Client: The target is threonine synthase from Bacteroidota: MGHKKVCLECKKAYSIYGRDITEEINLTCPQCGAKGILMPYRFRPPKKDDLKNWNLTMYLIENGFFYQHIYENHQYVNYPSNMDEAKIFVAKFRSQAFKIKD

The starting minibinder is: NPSSKYSILELIEEFRKFIKKRLSPGEKITLKELERLVKDMYKDFKGVVSKEDFDEFKFEVIMKVHFTIGGRKEFTVKEADKIIEKMLQ

Predicted structure:
């Protein structure tokens, strides 16, 4: 196991095995040349034509949520399944985002 | 979570202990060196944490530090510990 690299332009995920995160952070999508986004191994990408869920994923990433574990009262919180839930989620859990100044 | 005896939060605390045993607070390291330290810690958790859970822990630590250092190439162990400590809050 390892992690995944996601191309938001191609809407495609690549499983990465045996490579370090620091080796992959700056690498580009082999299909289109856009910068890849690193995601946890357990991330399940939307289907390529599922634009609604890709927009949801992009919104979460832009706000510093890369599908890392989020906690409330020491329990895992499920990620939102639609944009209305996502807006509430981002506001509520902002302190746990990877990017604090967005 | 079928075989893991440690949560990600518990692994974070164990990693803070791991780096403090090996490095001085003022010592400077890179993100690559930090990731190597996480990988070295896995040897202590084989059989009690699944590789999947450990890899997610590693992802979260390295990515949190990456975004917090904002493009800096080096940081102190003390700075890394403060960033990692905030993951517990």

Consultant: Every structure discussed here, and every gain, loss or lack of change in binding, is a computational estimate rather than a measurement.

Client: The first variant of the binder carries Glu60Thr and His66Tyr, both in helix 3. Glu60 touches target Gln68 and hydrogen-bonds to target His69, while His66 rests on target Ile25. Does it hold on as well as the starting sequence?

Consultant: Yes, just as well in the prediction, so the start remains the parent sequence. Tyr66 keeps the Ile25 contact. Thr60 loses the hydrogen bonds and only grazes target Gln68 and Phe98, but binder Phe59 gains contacts with target His3 and Phe98, which may compensate.

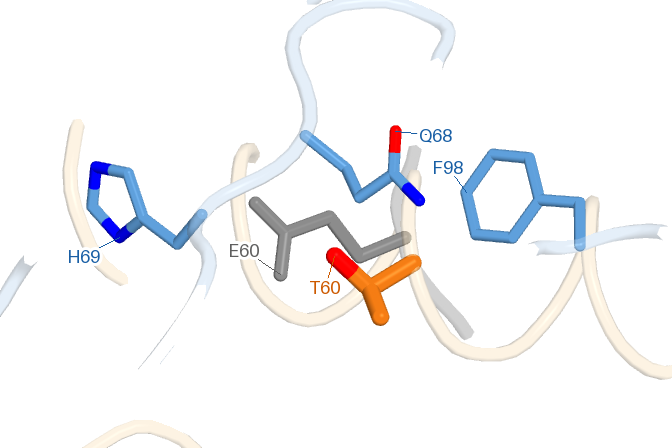
Glu60Thr near target Gln68, His69 and Phe98, with the old side chain gray, the new one orange and target residues blue. Only one of the repeated predictions is pictured each time, with dashes for its possible hydrogen bonds; the text follows the consensus of the predictions, so the two can differ.

Client: Met63 and Phe67, in helix 3, both lie against target Phe66 and Phe98. How do Met63Phe and Phe67Leu affect the thermodynamic favourability of binding?

Consultant: It is predicted to fall sharply, with no reliable bound position. Both replacements are hydrophobic, so this patch probably needs a particular shape too, though either mutation could be responsible.

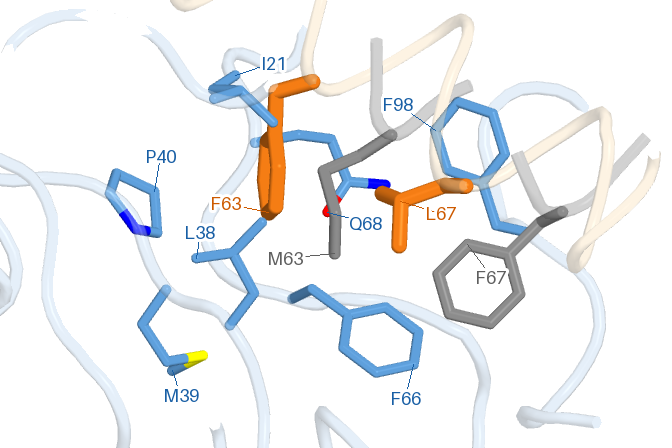
Met63Phe and Phe67Leu among target residues including Leu38, Phe66 and Phe98.

Client: Glu35, in helix 2, hydrogen-bonds to the backbone of target Ile21 and Thr22, and Phe67 touches target Phe66, Phe98 and Lys99. Would Glu35Gly with Phe67Tyr be preferred over the parent sequence?

Consultant: No, the parent is predicted to bind better. The binder shifts, and Tyr67 hydrogen-bonds to the backbone of target Leu38. Gly35 has no side chain to make the glutamate's bonds and may loosen the helix, which plausibly outweighs that gain.

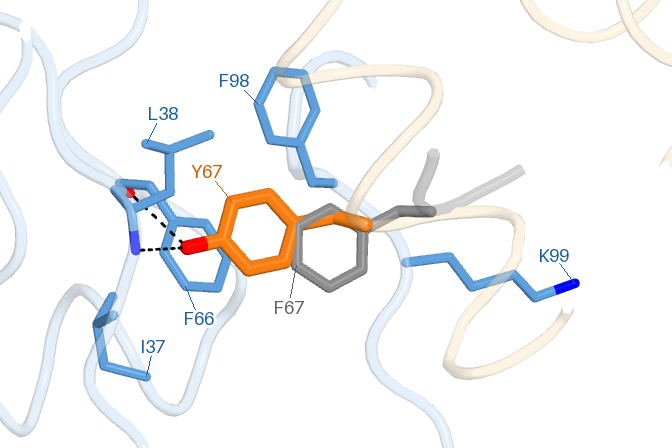
Phe67Tyr with target Leu38, Phe66, Phe98 and Lys99.

Client: Would Glu60Leu and His66Ile, replacing the residues that meet target His69 and Ile25 respectively, raise or lower binding?

Consultant: Lower it greatly, in the prediction, and no dependable complex emerges. Leucine may cover the polar groups of target His69 without bonding to them, which the smaller threonine could avoid. Ile66 may also contribute.

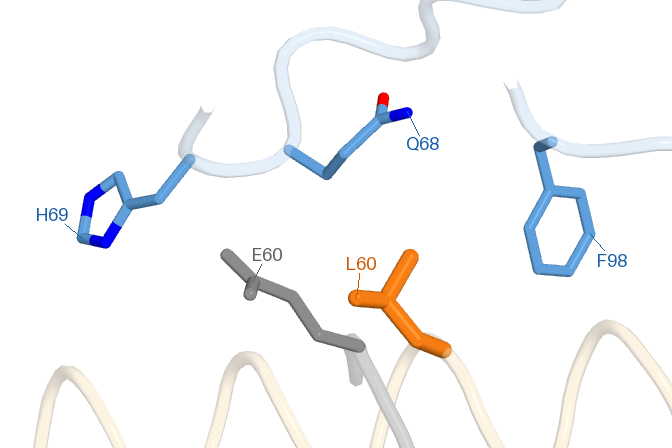
Glu60Leu beside target Gln68, His69 and Phe98.

Client: In helix 3, Glu56 forms a salt bridge with target Arg42, and Thr68 has no steady partner. Is Glu56Asp with Thr68Leu an improvement or a regression?

Consultant: Neither; computed binding is on par, and the parent stays. Asp56 keeps the salt bridge, suggesting that a shorter acid suffices. Leu68 reaches target Ile100 without evident benefit.

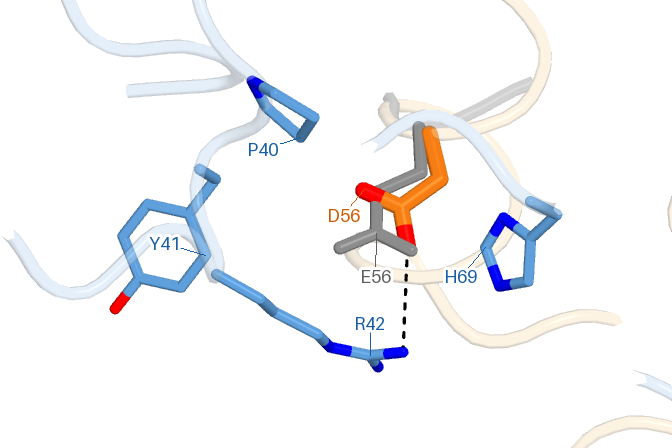
Glu56Asp with target Pro40, Tyr41, Arg42 and His69.

Client: Glu35Pro replaces the glutamate bonded to target Ile21 and Thr22. Does this variant hold on as well as before?

Consultant: No, it is predicted to hold far less well, and its placement is uncertain. Proline cannot supply those hydrogen bonds and probably distorts helix 2.

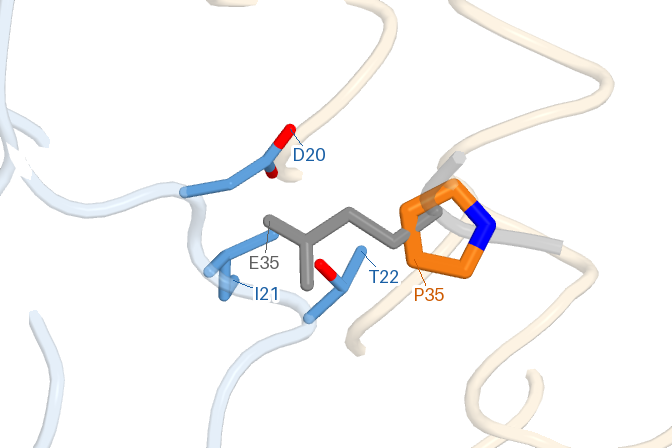
Glu35Pro near target Asp20, Ile21 and Thr22.

Client: Glu35 also sits near the like-charged target Asp20, while Asp53 in helix 3 pairs with target Arg42. What do Glu35Arg and Asp53Asn do to the favourability of binding?

Consultant: The estimate drops steeply, leaving no trustworthy structure. Arginine might attract Asp20, but its side chain cannot accept hydrogen bonds from backbone amides. Asparagine also gives up the charge facing Arg42, so both changes may hurt.

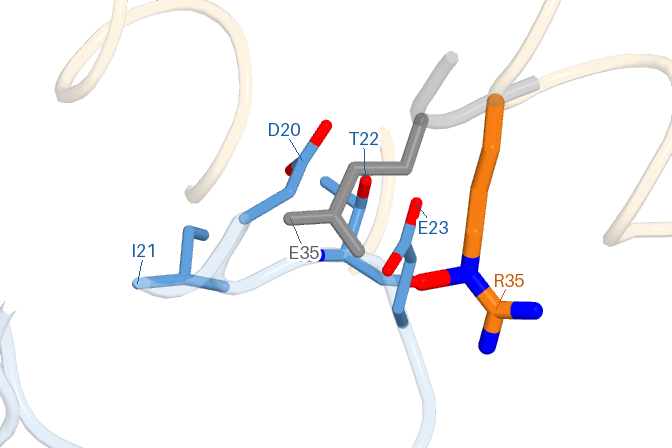
Glu35Arg with target Asp20, Ile21, Thr22 and Glu23.

Client: Suppose Glu35Arg comes instead with Phe67Trp, at the contact with target Phe66 and Phe98. Would that be preferred?

Consultant: No, the parent is expected to bind far better, and the variant cannot be placed reliably. The repeated arginine is a suspect, although a bulky tryptophan could also crowd the aromatic patch.

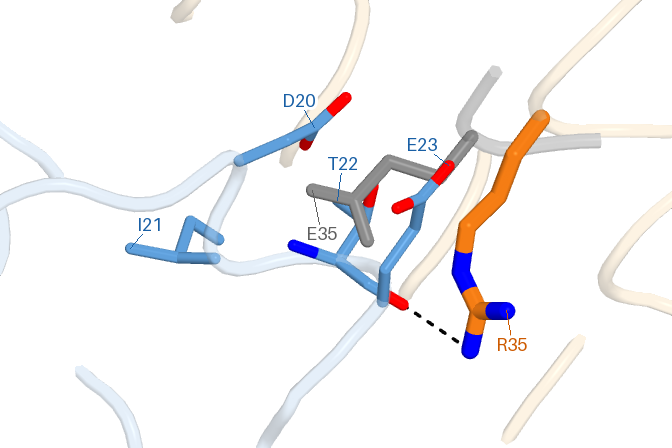
Glu35Arg beside the target stretch from Asp20 to Glu23.

Client: Ser7 lies in a binder loop with no lasting target contact. Should Ser7Asn raise or lower binding?

Consultant: Neither; predicted binding is unchanged, so it is not kept. Asn7 brushes target Tyr76, which gains a hydrogen bond to the backbone of binder Ile8, but this appears to add little.

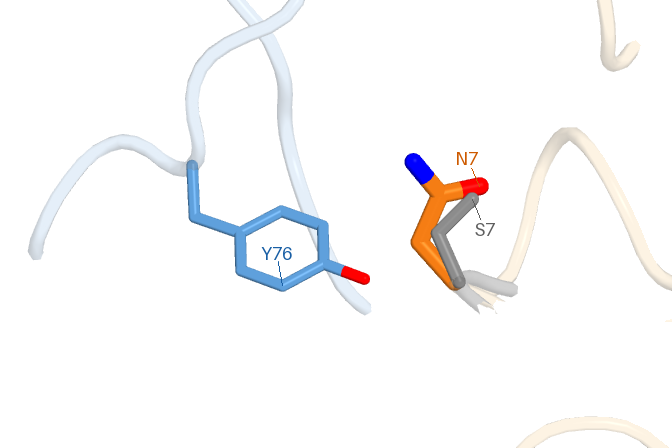
Ser7Asn near target Tyr76.

Client: Lys32, in helix 2, skims target Thr22, and Glu56 pairs with target Arg42. Is Lys32Ile with Glu56Arg an improvement or a regression?

Consultant: A large predicted regression, with no settled binding position. The likelier cause is Arg56, which would replace a salt bridge with repulsion, whereas aspartate kept the charge and was tolerated.

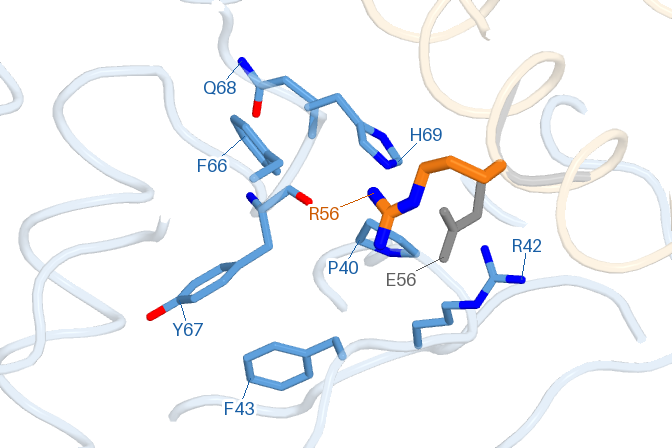
Glu56Arg, laid onto the parent's pose, among target residues including Pro40, Arg42 and His69.

Client: Ser7Thr changes that free loop residue, and Lys39Asn replaces a helix 2 lysine salt-bridged to target Asp20. Does the variant hold on as well?

Consultant: Yes, and even better by prediction, so it becomes the parent sequence. Asn39 hydrogen-bonds to Asp20, and binder Lys58 takes over the salt bridge. Thr7 has no steady contact, so the rearrangement around Asp20 seems the better explanation, though the two mutations are not separated.

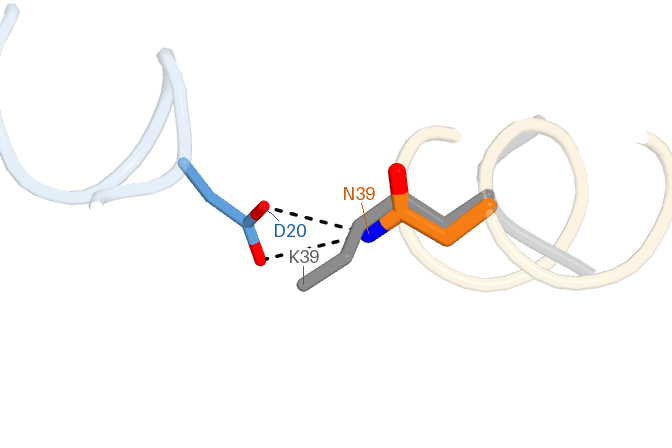
Lys39Asn beside target Asp20.

Client: Lys58, in helix 3, now pairs with target Asp20, and Phe67 meets target Phe66, Phe98, Lys99 and Ile100. How do Lys58Ser and Phe67Ile affect favourability?

Consultant: It goes down in the model. Ile67 keeps the same neighbours, but Ser58 loses the salt bridge, and binder Phe59 leaves target Ile21. The missing charge is a plausible cause, and the missing ring may matter too.

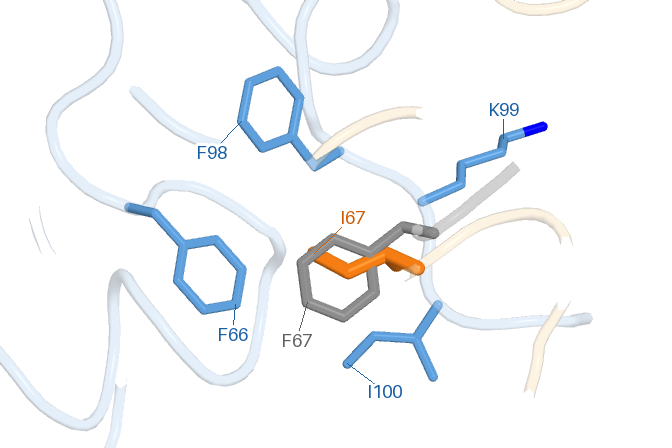
Phe67Ile against target Phe66, Phe98, Lys99 and Ile100.

Client: Glu60Asp shortens the acid that bonds to the backbone and side chain of target His69. Would it be preferred over the parent?

Consultant: Yes, it is predicted to bind better and is carried forward. Asp60 keeps those bonds, while binder Glu56 gains contacts with target Pro40 and His69 and a hydrogen bond to the backbone of target Arg42. The shorter side chain may let helix 3 settle closer.

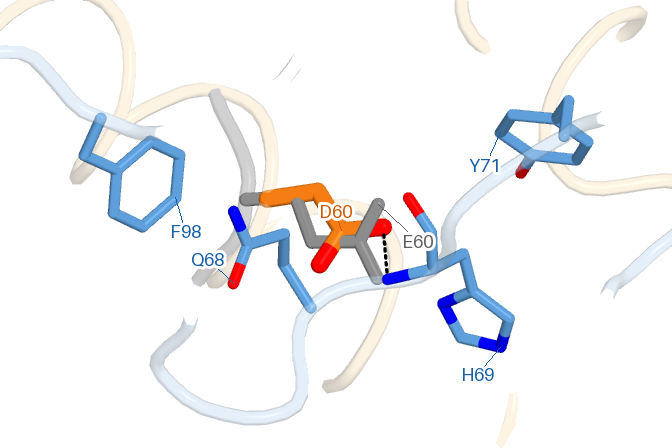
Glu60Asp with target Gln68, His69, Tyr71 and Phe98.

Client: Glu35 bonds to target Ile21 and Thr22, and Lys58 to target Asp20. Would Glu35Lys with Lys58Ala raise or lower binding?

Consultant: Lower it, the prediction says. Lys35 touches Thr22 without hydrogen bonding, Ala58 hardly reaches Ile21, and binder Asn39 loses its bond to Asp20. A positive charge at position 35 apparently cannot make up for that polar network.

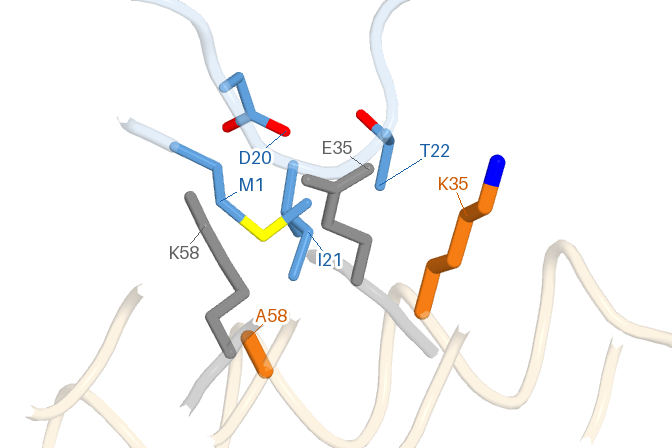
Glu35Lys and Lys58Ala near target Met1, Asp20, Ile21 and Thr22.

Client: Is His66Tyr alone, at the contact with target Ile25, an improvement or a regression?

Consultant: Neither; it is computed to perform on par, and histidine stays. Tyrosine also lies against Ile25, so either ring seems adequate.

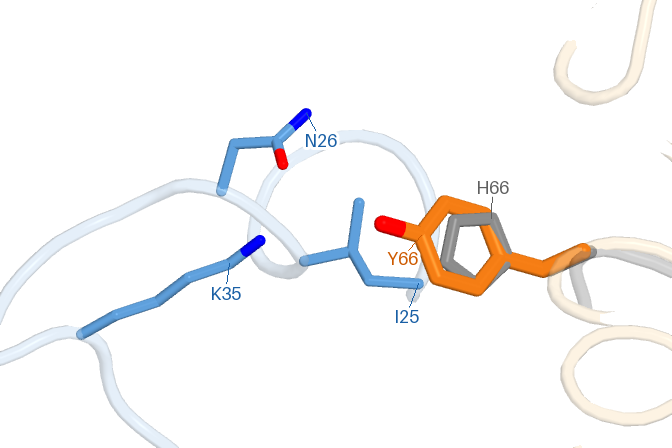
His66Tyr with target Ile25, Asn26 and Lys35.

Client: In helix 3, Lys51 has no stable target contact, and Asp55 hydrogen-bonds to the backbone of target Gly2. With Lys51Phe and Asp55Ser, does the binder hold on as well?

Consultant: Yes, it is expected to hold better, and both enter the parent sequence. Phe51 nestles against target Met1, Tyr17 and Tyr41. Ser55 keeps the Gly2 bond and touches Met1, as binder Asn39 and Tyr42 now do. Burying more nonpolar surface probably helps, though neither mutation can be credited alone.

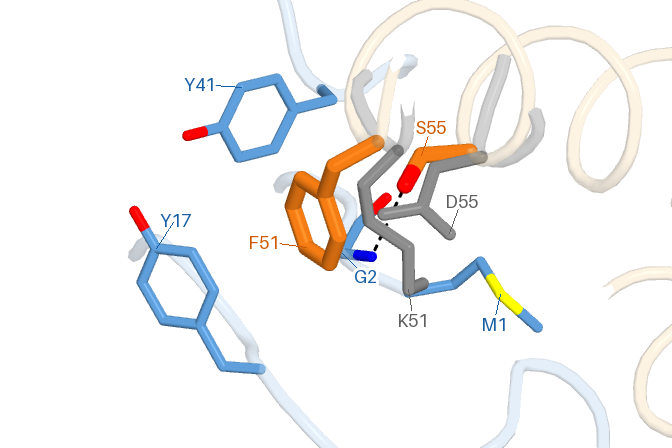
Lys51Phe and Asp55Ser with target Met1, Gly2, Tyr17 and Tyr41.

Client: Glu27 sits in a binder loop without a target partner. How does Glu27Lys affect the favourability of binding?

Consultant: It is predicted to be unaffected, and the parent stands. Lys27 finds no partner either, so the reversed charge is probably too distant to matter.

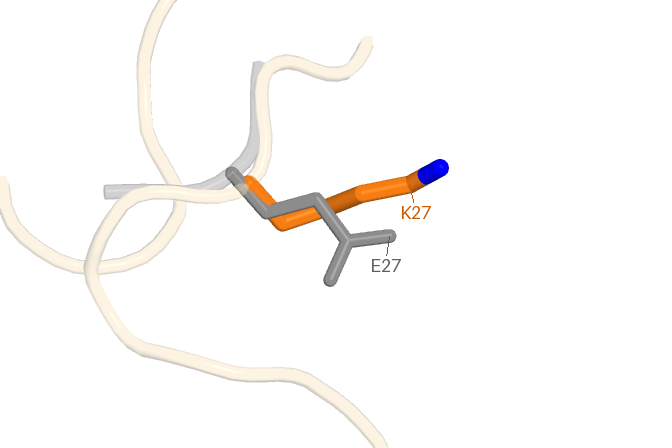
Glu27Lys, with no target residue close enough to draw.

Client: In helix 3, Phe54 touches target Met1, and Phe59 lies among target Ile21, Leu38, Met39, Pro40, Phe66 and Gln68. Would Phe54Ile with Phe59Leu be preferred?

Consultant: No, the parent has better modelled binding. Ile54 loses Met1, Leu59 no longer reaches Phe66 or Gln68, and binder Asn39 lets go of target Met1 and Asp20. The smaller side chains probably fill these sites less completely.

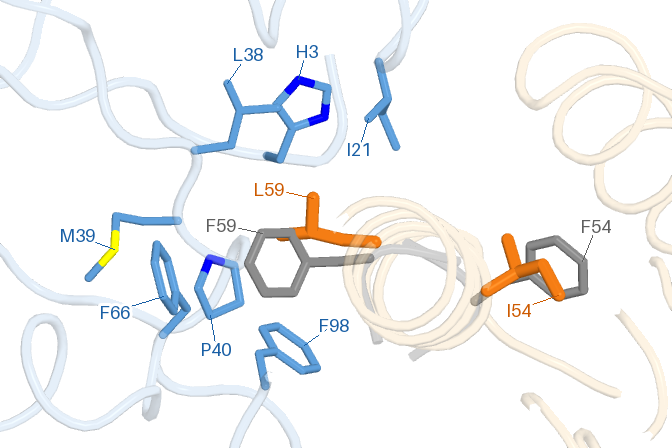
Phe54Ile and Phe59Leu with target residues including Ile21, Leu38, Pro40 and Phe66.

Client: Glu52, in helix 3, rests against target Tyr41 and Arg42. Would Glu52Gln raise or lower binding?

Consultant: It is expected to lower it greatly. Gln52 touches target Met1 instead, binder Asn39 and Tyr42 lose that methionine, and binder Phe51 loses target Tyr41. Even without a salt bridge, attraction to Arg42 may orient the glutamate, but the contacts do not fully explain so large a drop.

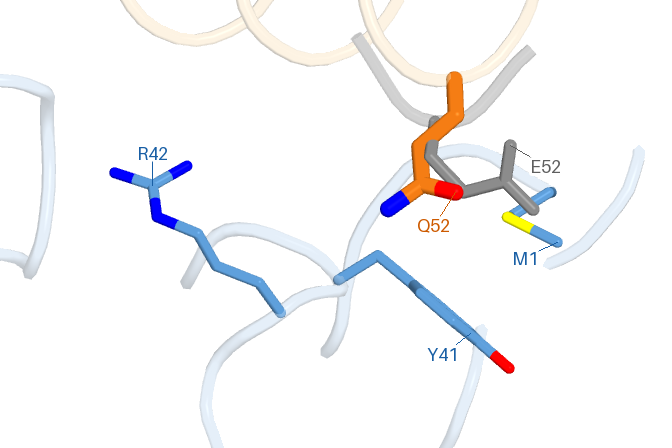
Glu52Gln near target Met1, Tyr41 and Arg42.

Client: Which sequence ranks best overall?

Consultant: The one carrying Ser7Thr, Lys39Asn, Lys51Phe, Asp55Ser and Glu60Asp. Its interface is confidently modelled, and it is predicted to bind far better than the start: NPSSKYTILELIEEFRKFIKKRLSPGEKITLKELERLVNDMYKDFKGVVSFEDFSEFKFDVIMKVHFTIGGRKEFTVKEADKIIEKMLQ

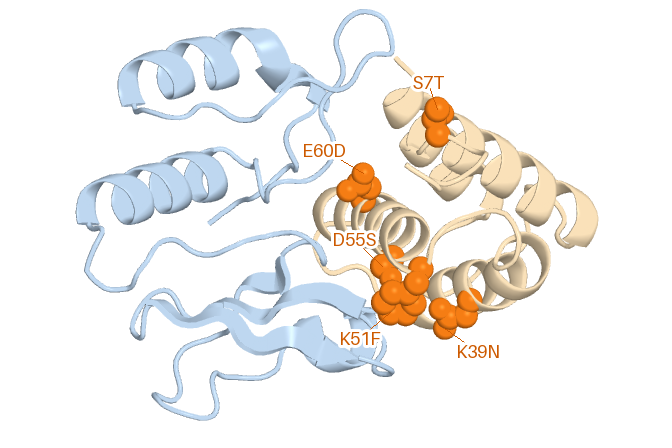
The final complex, with the target pale blue, the binder pale orange and the side chains that differ from the start as orange spheres.

Client: What does this target want from a binder?

Consultant: The predictions favor a hydrophobic face on helix 3, with Phe59, Met63 and Phe67 covering the patch around target Leu38, Phe66 and Phe98. They also favor Phe51, Phe54 and a small polar Ser55 around target Met1 and Gly2.

Around that face they favor well-placed polar groups on the binder: Glu35 for the backbone of target Ile21 and Thr22, Asn39 and Lys58 for target Asp20, acids at 52, 53 and 56 near target Arg42, and the short Asp60 for target His69. Binder position 66 accepts histidine or tyrosine, and loop positions 7 and 27 look permissive.

Many mutations come in pairs, so individual blame is tentative. Still, the predictions argue against replacing Glu35, neutralizing or reversing the acids near target Arg42, removing Lys58, putting leucine at 60, or reshaping the large hydrophobic side chains of helix 3.